# Mutating a minibinder against a DUF4411 family protein

The target is a DUF4411 family protein from Alphaproteobacteria.

Target sequence: MARYCLDTSWISNPLIEMPPDVHVSLWSKVIEMIRAGHFCWTMEIWEELNGSIHGDVGQCLADCKDECCLEVGKGPWDWERYLTLVEDYRVKYKHFISEYNGNRKGTIGVNDCSIVALGATLCLPVASMERRNTNPSPIRIRIPELCDQEGVAHFDLTELLRNERITL

Starting binder: MSAAFFDPDGFLLTDADFDRLDAENPKLARALRRYYSDEGPRMPRAFRRIRRRAVRALLRRFRR

Folding the sequences together gives this model.
């Protein structure tokens, strides 16, 4: 049963900073959660995961794709609400969206809009490693700020493990 | 042969499709009309891909 909408950064950032050859217990728990179906994502996020996450974690995500990836037009989930929200976010946040603004760095993109729209649709938190912006910016926001704007909870790695009562 | 064969974004909902969608989900109908009217091919490729998936899903439902 899905508990979190997975952004790629929730996997990719810790792979760099806490690599599996050193942080064995962390990655055992992460793989366990993925195989338990605790995460879901969209096709937009899947394409990013599949292209960037390798090794045992990458294989785990691929093994679970058919159960965890929510596809537009398939299954009982409210993909029509999801599509409506993606379009609403496209218009509302256009001046922040990287792809509309010369691939601007440090701000949300289409995939971020996708996963936050999924979170809003399913009433599930988004798991992401993006840091909260402590200084307001007229041209940049990050996933946690988008989540705040849209009433979606956001968990980084530590927050999620704490929420699951996981100690390493 | 149709424009859709040479333009992946060329799968279009007809007026009858939009009439049906207006009755079933007016918010989505308005959202999709914005995709067609505001920017068309100037929309970033990643958003156009989401639009294409949406249209294909709706066409499959309406053409059953």
């Amino acid at each position: 049963m899905a508990r979190y909408c997975l952004d790629t950064s929730w996997i990719s950032n810790p792979l760099i900073e806490m690599p599996p050859d050193v942080h064995v217990s962390l990655w055992s728990k992460v793989i366990e959660m993925i195989r338990a179906g605790h995460f879901c994502w969209t096709m937009e996020i899947w394409e990013e995961l599949n292209g960037s996450i390798h090794g045992d974690v990458g294989q785990c995500l691929a093994d679970c794709k058919d159960e965890c990836c929510l596809e537009v037009g398939k299954g009982p989930w409210d993909w029509e609400r999801y599509l409506t929200l993606v379009e609403d976010y496209r218009v509302k946040y256009k001046h922040f969206i990287s792809e509309y603004n010369g691939n601007r760095k440090g701000t949300i993109g289409v995939n971020d809009c996708s996963i936050v729209a999924l979170g809003a649709t399913l009433c599930l938190p988004v798991a992401s490693m993006e840091r909260r912006n402590t200084n307001p910016s007229p041209i940049r926001i990050r996933i946690p700020e988008l989540c705040d704007q849209e009433g979606v909870a956001h968990f980084d790695l530590t927050e999620l493990l704490r929420n699951e009562r996981i100690t390493l | 042969m149709s424009a859709a064969f040479f333009d992946p974004d060329g799968f279009l909902l007809t007026d009858a499709d939009f009439d049906r969608l207006d009755a079933e989900n007016p918010k989505l109908a308005r959202a999709l009309r914005r995709y067609y009217s505001d920017e068309g091919p100037r929309m970033p490729r990643a958003f156009r891909r989401i639009r294409r998936r949406a249209v294909r899903a709706l066409l499959r439902r309406f053409r059953r």

All structures and binding effects here are computed estimates, which only experiments could confirm.

## Helices 2 and 3 and the loops beside them

Does N25R+R34K bind less well than the starting design? Yes, it is predicted to bind less well. Binder R25 turns a hydrogen bond with target E80 into a salt bridge. In helix 2, however, R34 had salt bridges to target E87 and D88 and rested against V91, while K34 only grazes that patch. Lysine keeps the charge but lacks arginine's broad hydrogen-bonding tip, which may matter here.

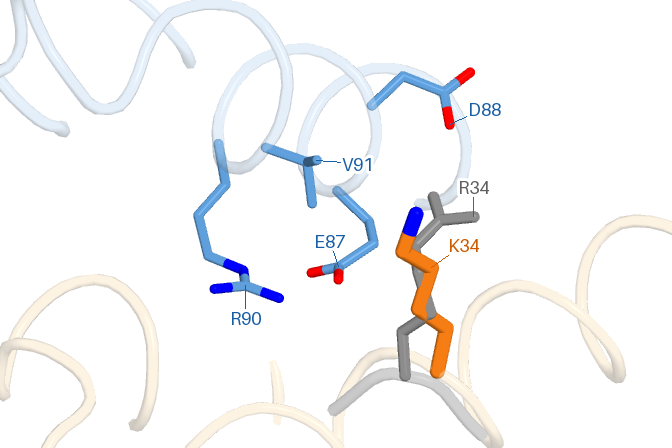
R34K near target E87, D88, R90 and V91, with the old side chain gray, the new one orange and target residues blue. Dashes in these pictures mark polar contacts in a single prediction; the text goes by what most predictions agree on, which may be fewer bonds.

How does K27Y+R53H change affinity? It probably lowers it sharply. Binder position 27 just brushes target T84 either way. In helix 3, R53 loses its salt bridges to target E44 and E47, the likelier cause, since histidine is shorter and mostly uncharged.

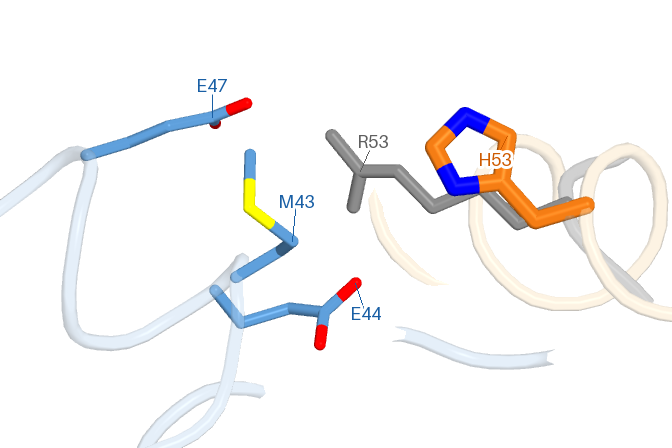
R53H near target M43, E44 and E47.

Is F47V+R61P predicted to bind more strongly? No, it appears to bind far more weakly. Binder F47 in helix 3 lies against target V86, R90, I97, Y100 and V110, and the smaller valine lets go of V86 and I97. P61 gives up a salt bridge to target E80, and proline may also disturb the helix.

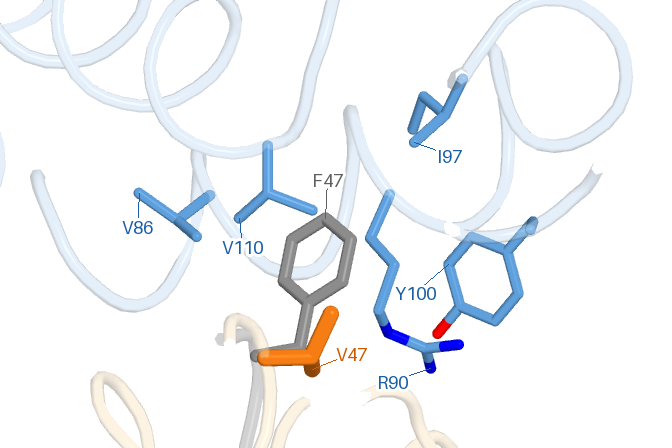
F47V among target V86, R90, I97, Y100 and V110.

Does binding rise after E39F+R53K? No, the prediction is that it falls. Binder E39, in a loop, had salt bridges to target R90 and K94 and a hydrogen bond to Y100. Phenylalanine can form none of these and finds no lasting contact. K53 still pairs with target E44 but loses E47, so both mutations remove charge pairs.

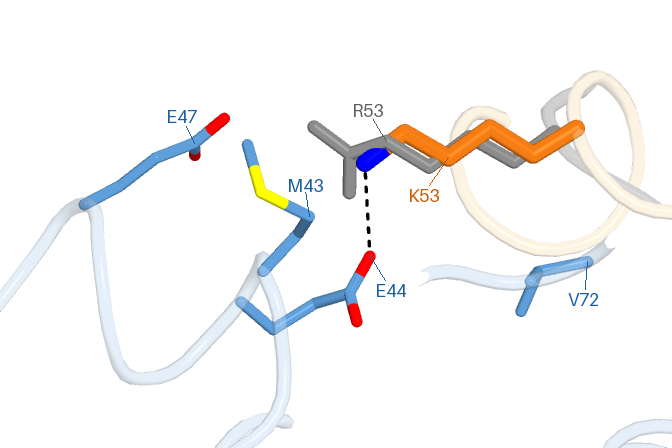
R53K near target M43, E44, E47 and V72.

Does R34H+M43Y weaken or strengthen the binder's grip? It is expected to weaken it. Binder H34 touches target E87 but lacks arginine's salt bridges. In the binder's loop, Y43 keeps methionine's contact with target R90 and adds a hydrogen bond to E87, evidently too little to make the pair favorable.

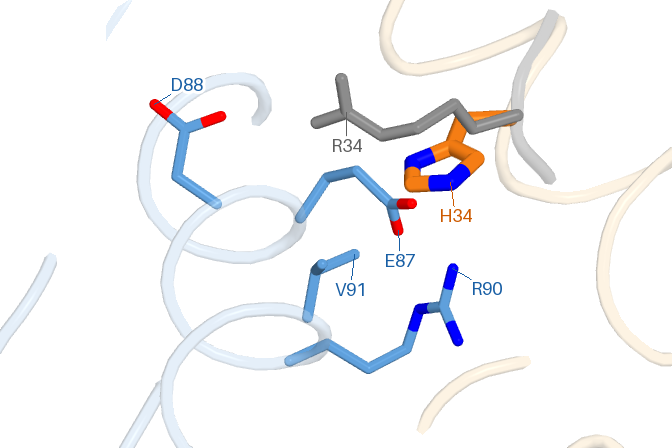
R34H near target E87, D88, R90 and V91.

Does F11E+F47N bind less well than the parent sequence, still the starting design? Yes, far less well in the model. Binder position 11 has no lasting target contact before or after. The small, polar N47 leaves phenylalanine's largely hydrophobic pocket, and the binder shifts on the target. This suggests F47 is an anchor, though F11E could also affect the binder's fold.

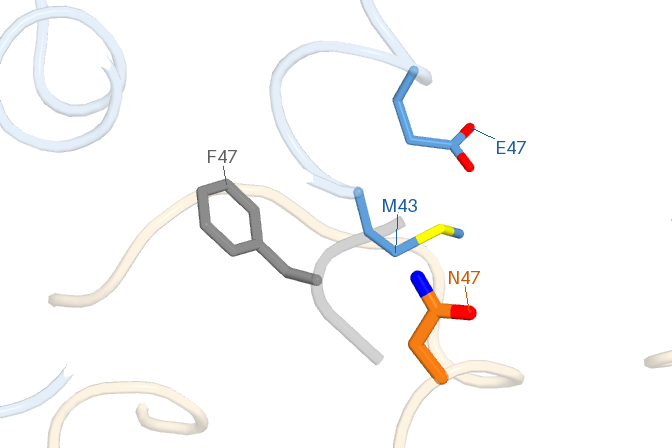
F47N near target M43 and E47, with the old binder laid onto the new pose.

What does F47L+R61E do to affinity? It probably lowers it a great deal. Binder L47 reaches target R90 and V110 but loses V86, I97 and Y100, so being hydrophobic may not be enough. E61 also replaces a salt bridge with a negative charge beside target E80, where repulsion is likely.

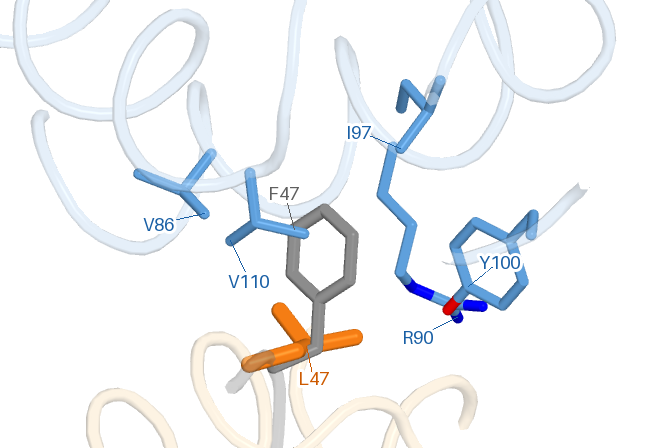
F47L among target V86, R90, I97, Y100 and V110.

Is A31V+Y35V predicted to bind more strongly? No, it appears comparable. In helix 2, binder V31 adds contact with target T84 while staying against E87. V35 also touches E87 but loses tyrosine's hydrogen bond to it and the contact with R90. Gain and loss may cancel, or neither may matter much.

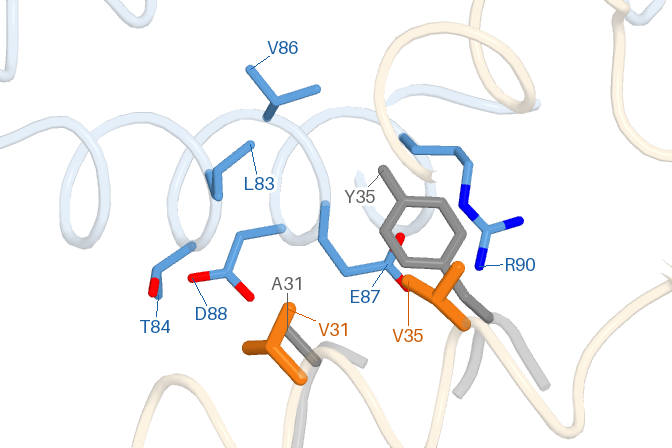
Y35V and A31V near target T84, E87 and R90.

Does binding rise after E39Y+R61H? No, computed binding falls. Binder Y39 loses glutamate's links to target R90, K94 and Y100, and H61 loses the salt bridge to target E80. Neither ring finds a stable contact in exchange, a plausible reason for the decline.

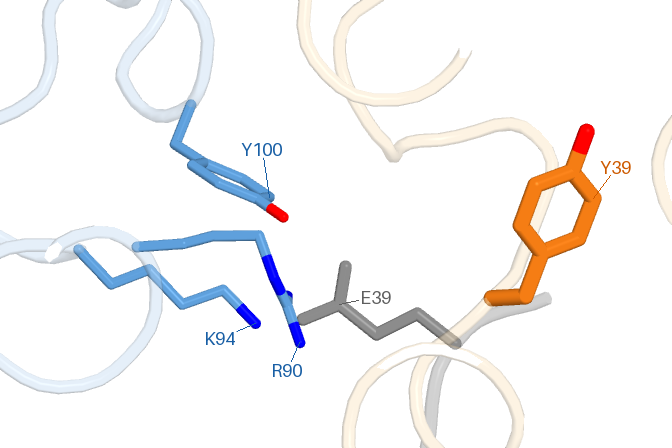
E39Y near target R90, K94 and Y100.

Does R34S+L58I loosen or tighten the grip? It is predicted to tighten it, and this variant becomes the parent sequence. Binder S34 trades arginine's salt bridges for a hydrogen bond to target E87. In helix 3, I58 loses leucine's contact with target W79, and binder E39 lets go of target Y100. These contacts do not explain the gain, though they show that the salt bridges at 34 can be spared.

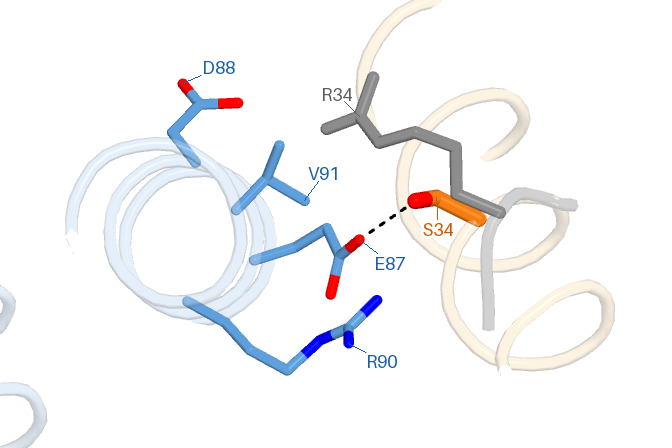
R34S near target E87, D88, R90 and V91.

## The central loop, the pocket and helix 1

Does D38E+R61H bind less well than this new parent sequence? Yes, weaker binding is predicted. Here the binder's loop residue D38 has salt bridges to target R90 and K94. Glutamate has the same charge but loses both, perhaps because its extra length misplaces the acid group. H61 again gives up target E80, so either mutation could be responsible.

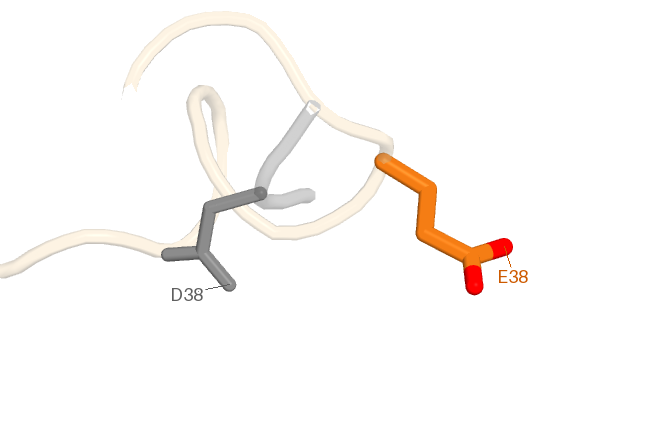
D38E with the old binder laid onto the new pose and no target residue close enough to be drawn.

How does F47Y+L59Q change affinity? It probably leaves it about the same. Binder Y47 keeps phenylalanine's contacts with target V86, R90, I97, Y100 and V110, consistent with a pocket that suits an aromatic ring. Binder position 59 has no lasting target contact as either residue.

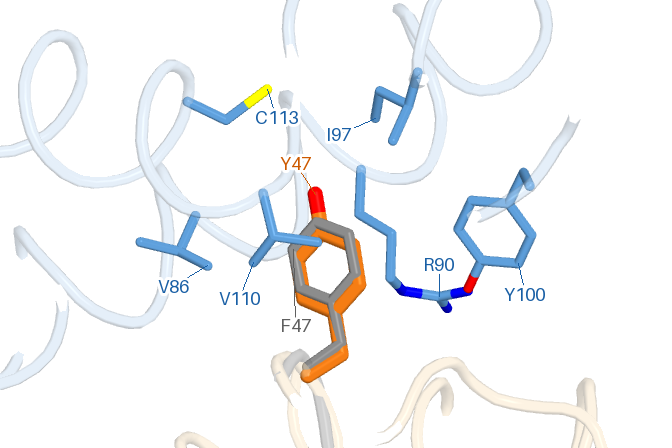
F47Y among target V86, R90, I97, Y100, V110 and C113.

Is E24R+R51M predicted to bind more strongly? Yes, it appears to, and both mutations join the parent sequence. In helix 1, binder E24 had no stable contact, whereas R24 forms a salt bridge to target E80. Binder position 51 stays off the target. The new charge pair is the most direct explanation, although neither mutation is tried alone. Binder R61 also gains contact with target W79, and F47 now sits against target V86, E87, R90 and V110.

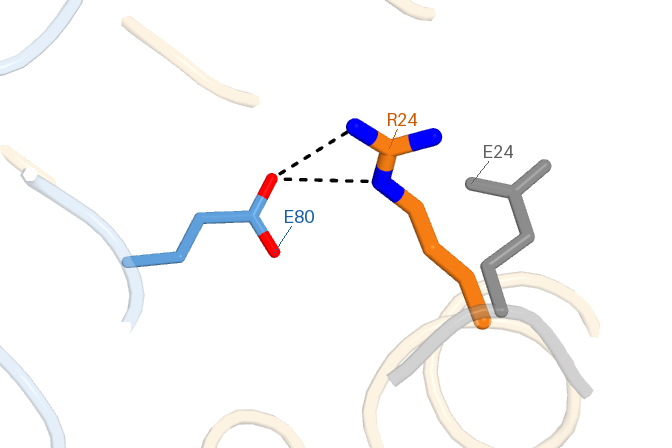
E24R beside target E80.

Does binding rise after A46G+F47Y? No, it stays essentially flat in the prediction. Binder G46 lacks the methyl group that rested on target V110. Y47 keeps the ring's contacts and adds a hydrogen bond to target E87, with no net benefit from the pair.

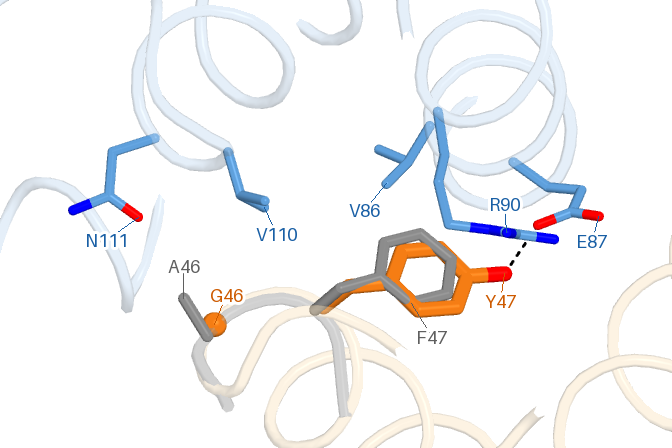
F47Y and A46G near target V86, E87, R90, V110 and N111.

Does M43F+F47L weaken or strengthen the grip? The model says it weakens it. Binder F43 touches target R90 as methionine did. L47 keeps R90 but loses V86, E87 and V110, again suggesting that leucine covers this pocket less well than a ring.

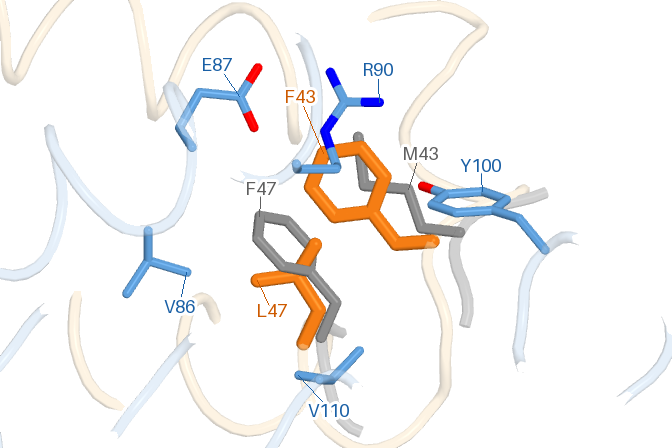
F47L and M43F near target V86, E87, R90, Y100 and V110.

## Around target E87 and W79

Does S34R+R61L bind less well than the parent sequence? No, it is predicted to bind better, and both mutations are kept. The binder's restored R34 forms a salt bridge to target E87, though it lies near the positive R90. L61 gives up the salt bridge to target E80 but stays against W79, a good partner for a hydrophobic side chain. Binder I58 now reaches W79 too, and K27 pairs with target D88. With binder R24 already engaging E80, the charge at 61 may have become dispensable.

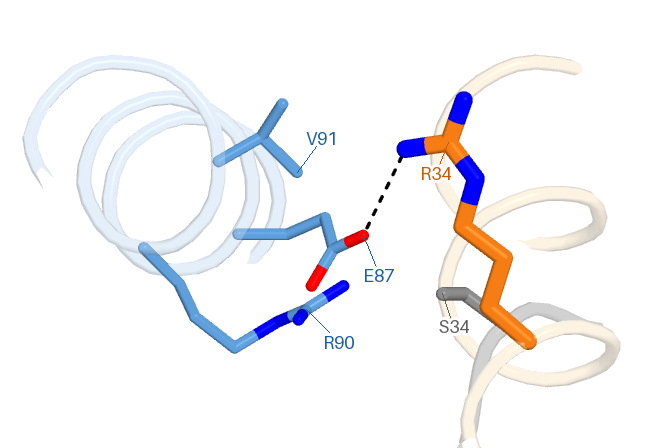
S34R near target E87, R90 and V91.

What does R42G+F47Y do to affinity? It probably changes little, so the parent sequence stands. The binder's loop position 42 only skims target Y100 as either residue. Y47 again preserves the pocket contacts and hydrogen-bonds to target E87, without a clear gain.

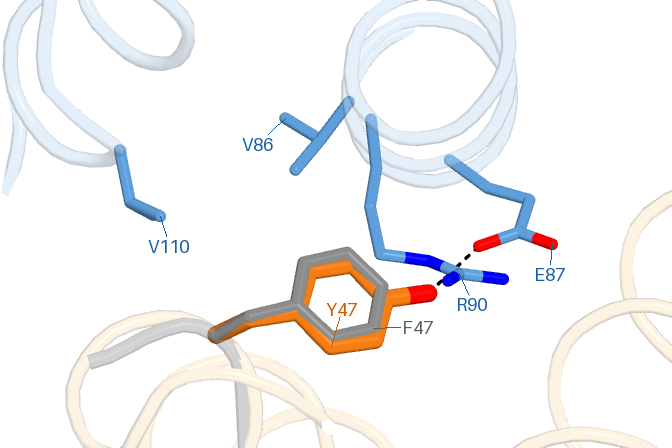
F47Y among target V86, E87, R90 and V110.

## What this target wants from a binder

The best design carries E24R+R51M+L58I+R61L, with position 34 back at its original arginine. It is predicted to bind far better than the start, and its modelled interface is confident.

Final binder: MSAAFFDPDGFLLTDADFDRLDARNPKLARALRRYYSDEGPRMPRAFRRIMRRAVRAILRLFRR

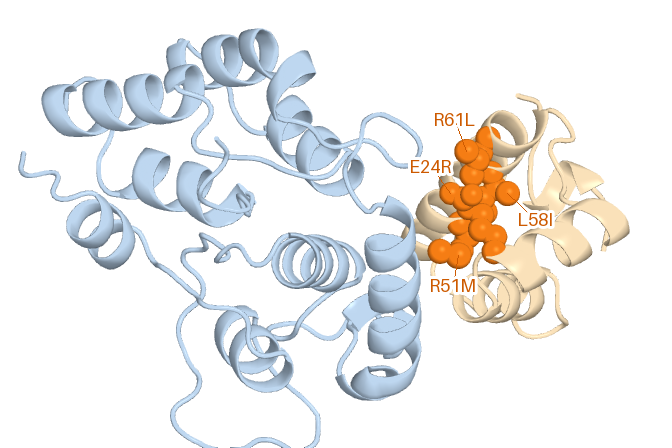
The final complex, with the target pale blue, the binder pale orange and side chains that differ from the start as orange spheres.

Because mutations came in pairs, preferences at single positions are inferences. The predictions most consistently favor an aromatic ring at binder position 47, against target V86, R90 and V110. Phenylalanine and tyrosine fare alike, while every variant with valine, leucine or asparagine there fares worse. Nonpolar contacts continue along helix 3, with binder I50 against target V86, A54 against L83, and A57, I58 and L61 against W79.

Around this core, the predictions favor complementary charges: binder R53 for target E44 and E47, R24 for E80, and K27 for D88. The binder's acidic loop, with D38 and E39, suits the target's basic R90 and K94. At binder position 34, facing target E87, both arginine and serine appear in improved designs, and leucine serves at 61 in a design that also has R24.

The predictions argue against shrinking the ring at binder position 47, replacing R53 with histidine or lysine, putting aromatics at 39, or placing proline, glutamate or histidine at 61. Even substitutions that keep the charge, such as R34K and D38E, can lose their modelled salt bridges, so reach and shape deserve as much attention as charge.